The target is small ribosomal subunit protein bS21 from Magnetococcus marinus.

Target sequence: MRVDVYDNNVDQAIRVLKKKMNREGMFREMKKRKFFEKPSERRRRKKAEAIRRLRKKLRRASLAGLG

Starting minibinder, the first reference: EPLFELVLRREVGDITRTFTVAVNPDGDGFHVQLIRRIYRKGELVVREVLGEFEAEGISEMFDYMREAMKEAVKLAEIEEEEQEEIEAELAAAQ

All structures and binding effects described here are computed predictions, and none has been measured.

## Trial 1: F30→I

The predicted change in binding for F30→I is negligible. On the binder's third strand, isoleucine rests against target M30 and F35 just as phenylalanine does, which suggests that this patch does not require an aromatic ring. The reference stays.

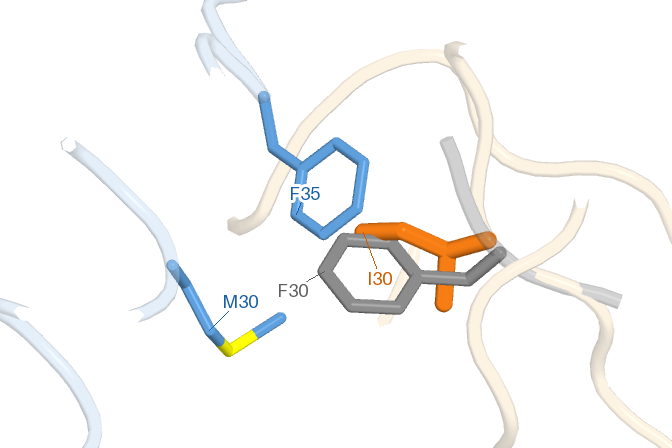
Binder F30→I beside target M30 and F35, with the old side chain gray, the new one orange and target residues blue. Only one of the repeated predictions is pictured each time, with dashes for its possible hydrogen bonds; the text counts only contacts that most of the models share.

## Trial 2: D28→Q

For the D28→Q variant, binding is predicted to persist about unchanged. The loop aspartate only grazes target K34 and F35, and glutamine only grazes target R33, so the position appears peripheral. D28 is retained.

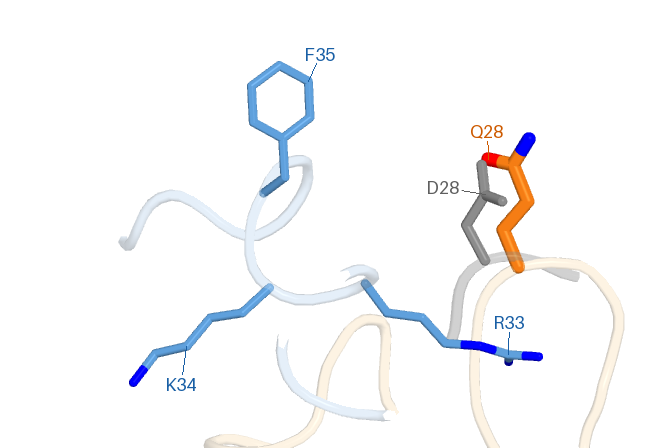
Binder D28→Q near target R33, K34 and F35.

## Trial 3: E5→L + V7→H

Should E5→L + V7→H be made, recognition of the target is expected to continue essentially unaltered. These first-strand residues keep their contact with target R2 and their backbone hydrogen bonds to target M1, V3 and V5. Strand pairing uses main-chain atoms, which probably explains the tolerance. Neither replacement is kept.

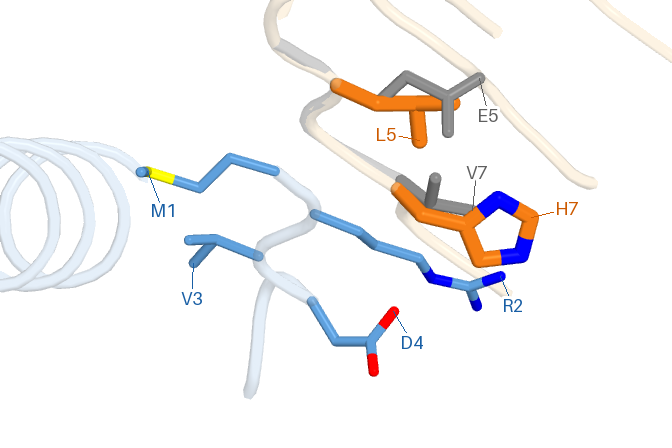
Binder E5→L + V7→H alongside target M1, R2, V3 and D4.

## Trial 4: F4→L + S59→F

The predicted change in binding for F4→L + S59→F is a slight increase. On the first strand, L4 loses target M30 but still meets M1, L17, M21 and M26. On the binder's helix, F59 lies against target F36 and E37 and forms a backbone hydrogen bond to E37, where serine has no lasting contact. The added packing may account for the gain, although neither replacement is isolated. This variant becomes the reference.

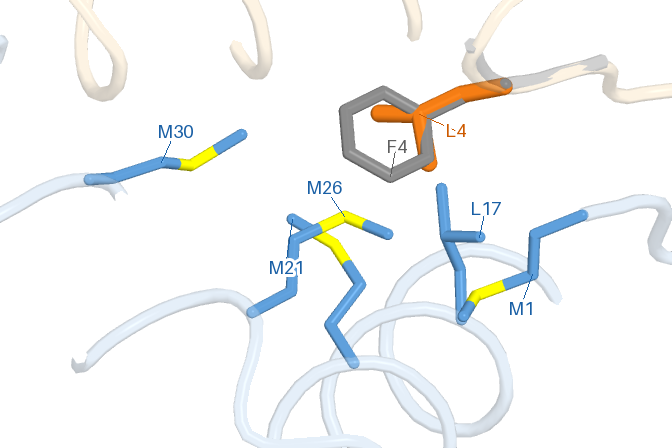
Binder F4→L among target M1, L17, M21, M26 and M30.

## Trial 5: L8→V + R9→Y

For the L8→V + R9→Y variant, modelled binding stays much the same. On the first strand, the shorter valine gives up most of leucine's contact with target V5. Tyrosine merely brushes target D4, in place of an arginine with no steady partner. The reference stands.

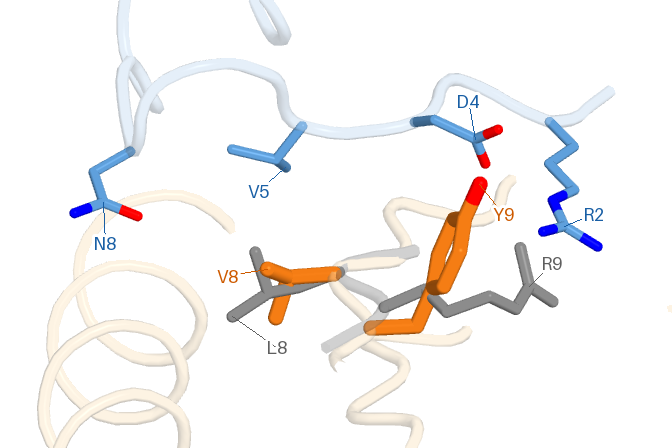
Binder L8→V + R9→Y near target R2, D4, V5 and N8.

## Trial 6: P25→E + F53→H + F62→L + E84→I

Should P25→E + F53→H + F62→L + E84→I be made, recognition is predicted to improve. Unlike proline, E25 on the second strand engages the target, forming a salt bridge with R33 and touching F35. Fourth-strand H53 keeps target A50 but trades L54 for K46. On the helix, L62 keeps target K18 and F27 but loses M21, and position 84 remains without a partner. The new charge pair is a plausible contributor, but the effects cannot be separated. All four replacements enter the reference.

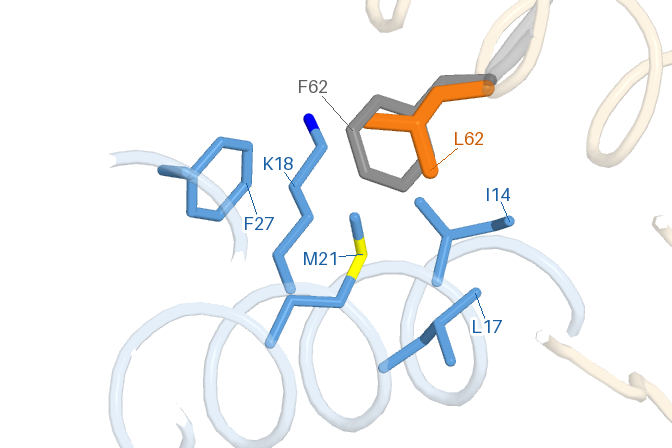
Binder F62→L with target I14, L17, K18, M21 and F27.

## Trial 7: V7→E + H53→F + F59→S + A91→E

The computed change in binding for V7→E + H53→F + F59→S + A91→E is a decrease. E7 gains a salt bridge to target R2 but sits near the negative D4. S59 forms a backbone hydrogen bond to target E37 but gives up the packing against F36. F53 exchanges target K46 for I51 and L54, while helix position 91 stays out of contact. Charge repulsion, the missing ring at 59, or both may be responsible. The reference is unchanged.

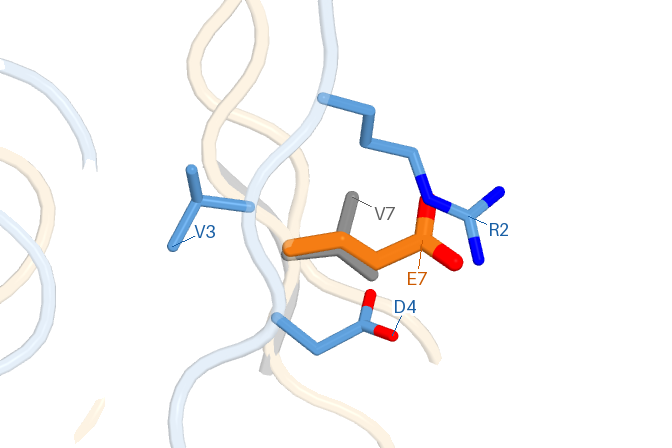
Binder V7→E beside target R2, V3 and D4.

## Trial 8: L8→W + D28→N

For the L8→W + D28→N variant, predicted binding improves slightly. Tryptophan preserves leucine's contact with target V5 and adds a hydrogen bond to target N8, whereas N28, like aspartate, only skims target F35. An indole offers both nonpolar surface and a hydrogen-bond donor, making W8 the likelier contributor. Both replacements are carried forward.

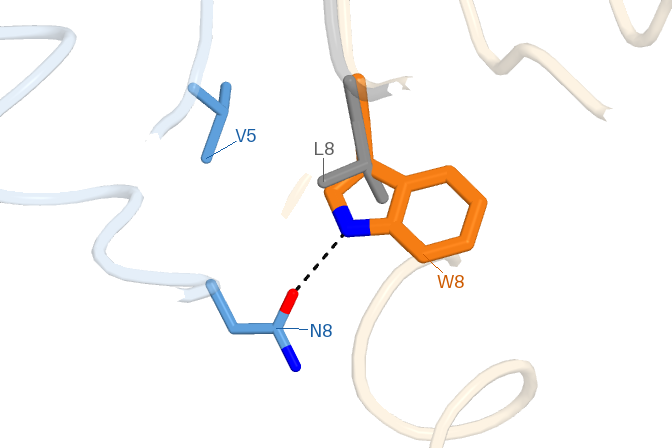
Binder L8→W with target V5 and N8.

## Trial 9: R36→Y + G57→R + M61→G + L75→F

Should R36→Y + G57→R + M61→G + L75→F be made, recognition is expected to deteriorate. Two marginal positions gain contacts: third-strand Y36 reaches target L66, and loop R57 pairs with target E37, though close to the positive R43. On the helix, F75 keeps target L58 and trades S62 for R55 and R59, while G61 loses a faint contact with target M21. Repulsion and glycine's poor helix propensity may outweigh the gains. The variant is set aside.

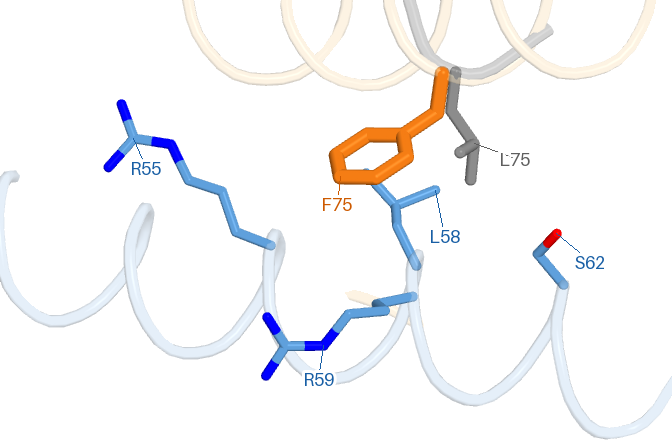
Binder L75→F among target R55, L58, R59 and S62.

## Trial 10: E5→D

The predicted change in binding for E5→D is essentially none. Aspartate maintains the backbone pairing with target M1 and V3 and adds a salt bridge to target R2. The extra bridge brings no evident benefit, again suggesting that the backbone matters most here. E5 remains.

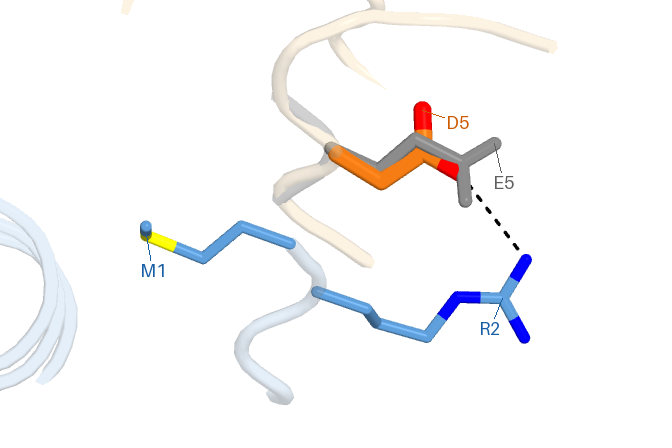
Binder E5→D next to target M1 and R2.

## Trial 11: G42→D + F59→D

For the G42→D + F59→D variant, computed binding deteriorates sharply. Loop position 42 has no stable target contact in either form. D59 loses both the packing against target F36 and E37 and the backbone hydrogen bond to E37. A small acid probably suits this aromatic and acidic patch poorly, although removing the loop glycine could also strain the binder. The reference stays.

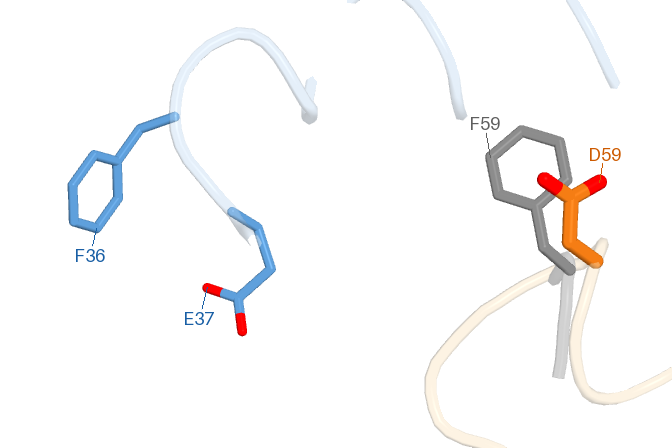
Binder F59→D near target F36 and E37.

## Trial 12: H53→L + F59→D

Should H53→L + F59→D be made, recognition is predicted to weaken. L53 keeps target A50 and exchanges K46 and K47 for L54. Here D59 holds the backbone hydrogen bond to target E37, but it loses the ring's packing and brings like charges together. Each variant that removes F59 fares worse, which implicates that ring without isolating it. Neither replacement is kept.

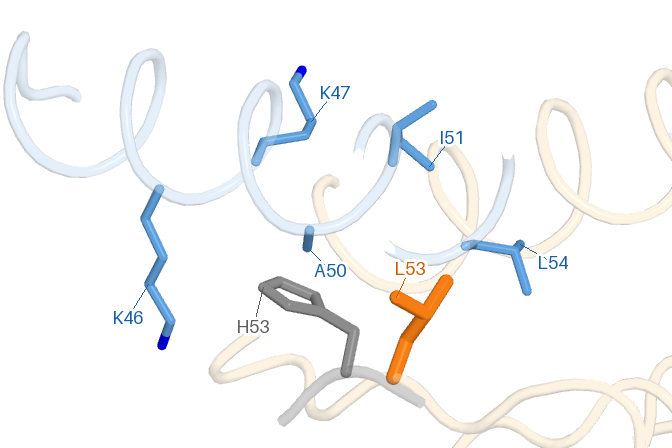
Binder H53→L with target K46, K47, A50, I51 and L54.

## Trial 13: H53→F + E67→D

The modelled change in binding for H53→F + E67→D is an increase. F53 leaves target K46 and K47 to lie against the nonpolar A50 and L54. On the helix, D67 retains glutamate's salt bridge to target K47 and its contact with I51. Better hydrophobic matching may help, as may the shorter acid, but F53 also occurs in the poorer variant of trial 7 and cannot take sole credit. The pair joins the reference.

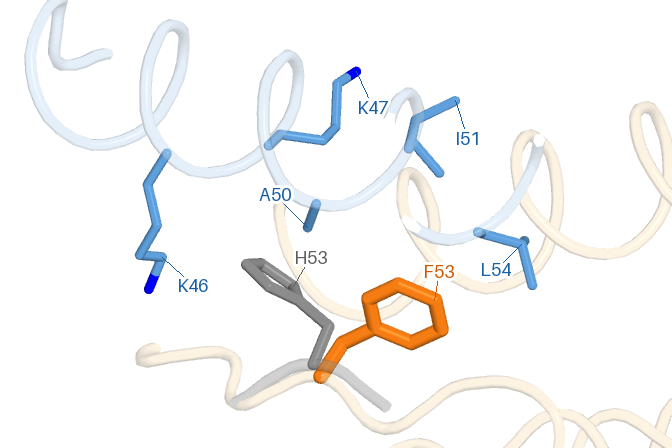
Binder H53→F with target K46, K47, A50, I51 and L54.

## Trial 14: I58→V + E77→D

For the I58→V + E77→D variant, binding is expected to persist about unchanged. At the start of the helix, valine loses target M21 but keeps F27, M30 and F36, along with the backbone hydrogen bonds to target F35 and E37. Farther along, D77 hydrogen-bonds to target N8 as glutamate does. Both replacements conserve the chemistry, and the reference stands.

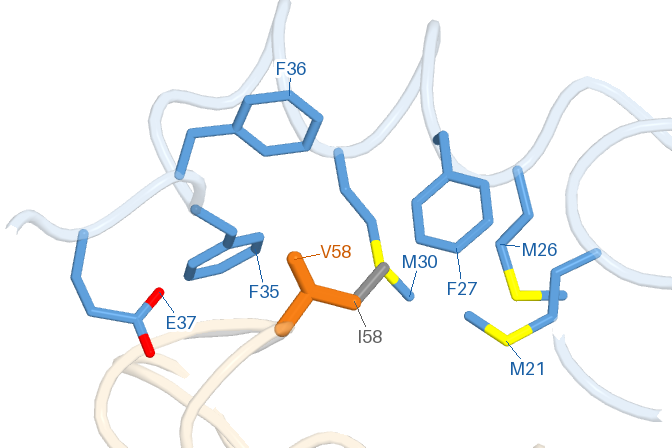
Binder I58→V among target M21, M26, F27, M30, F35, F36 and E37.

## Trial 15: Y64→L

Should Y64→L be made, recognition is predicted to deteriorate greatly. Both side chains touch target K47 from the helix, so the direct contact does not explain the drop. Elsewhere, binder E54 and I58 lose backbone hydrogen bonds to target K46 and E37, and binder E56 loses its salt bridge to target R42. Tyrosine may therefore support the surrounding structure. Y64 is retained.

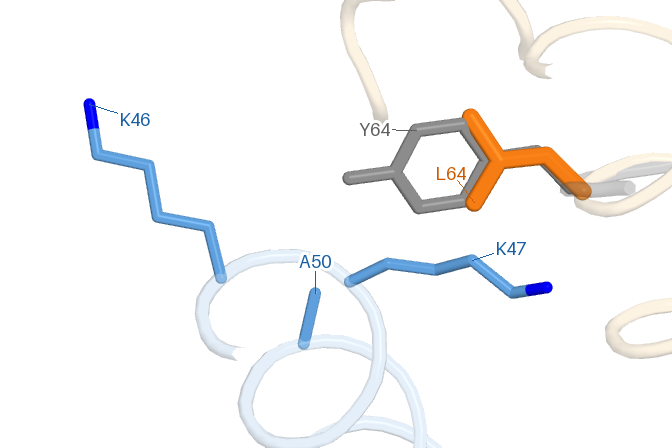
Binder Y64→L beside target K46, K47 and A50.

## Trial 16: E25→P + E77→N

The predicted change in binding for E25→P + E77→N is a large decrease. Proline removes the salt bridge to target R33, and N77 keeps only a glancing contact with target N8 in place of a hydrogen bond. Proline also lacks the backbone NH used in strand pairing. A role for E25 agrees with trial 6, though N77 may share the blame. The reference is unchanged.

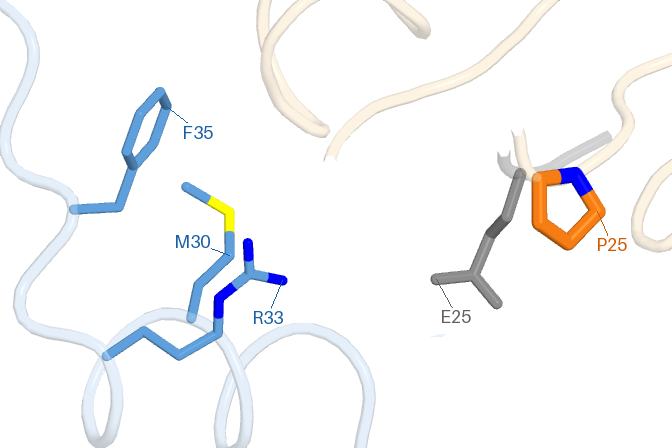
Binder E25→P near target M30, R33 and F35.

## Trial 17: A68→V

For the A68→V variant, predicted binding improves. Alanine on the helix scarcely reaches target I51 and L54, whereas valine settles against L54. The gain belongs to this single replacement, probably because the larger side chain fills space beside a nonpolar surface. V68 is kept.

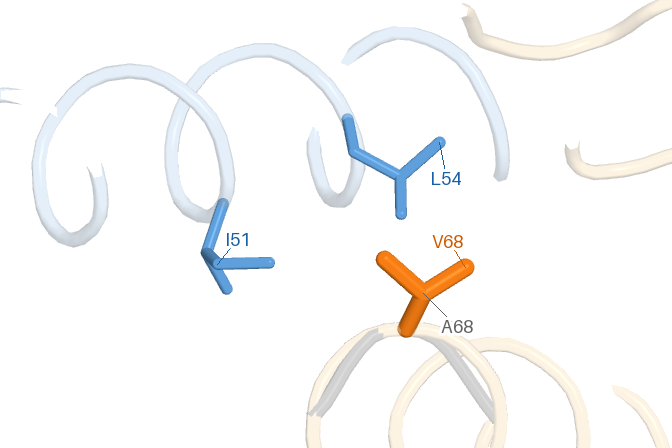
Binder A68→V beside target I51 and L54.

The best design overall is the variant from trial 17, predicted to bind far better than the start. It carries F4→L + L8→W + P25→E + D28→N + S59→F + F62→L + E67→D + A68→V + E84→I.

Final sequence: EPLLELVWRREVGDITRTFTVAVNEDGNGFHVQLIRRIYRKGELVVREVLGEFEAEGIFEMLDYMRDVMKEAVKLAEIEEEEQIEIEAELAAAQ

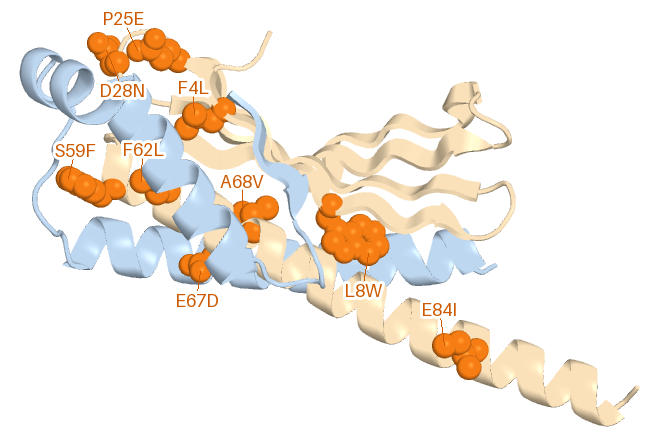
The final complex, with the target pale blue, the binder pale orange and side chains that differ from the start as orange spheres.

The predictions favor a binder whose residues 3, 5 and 7 pair through the backbone with target M1, V3 and V5, with W8 reaching target V5 and N8. Nonpolar side chains at binder positions 4, 30, 58 and 62 cover the patch around target M21, F27 and M30, and need not be aromatic. The clearest preferences are for tyrosine over leucine at 64 and valine over alanine at 68, where V68 joins F53 against target L54. Evidence from combined replacements also supports phenylalanine at 59, against target F36, and acids at 25, 67 and 77, facing target R33, K47 and N8 respectively.

The same combined trials suggest avoiding serine or aspartate at binder position 59, proline at 25, glycine within the helix, and charges placed beside like charges on the target, as with E7 and R57. Added contacts alone do not ensure stronger predicted binding.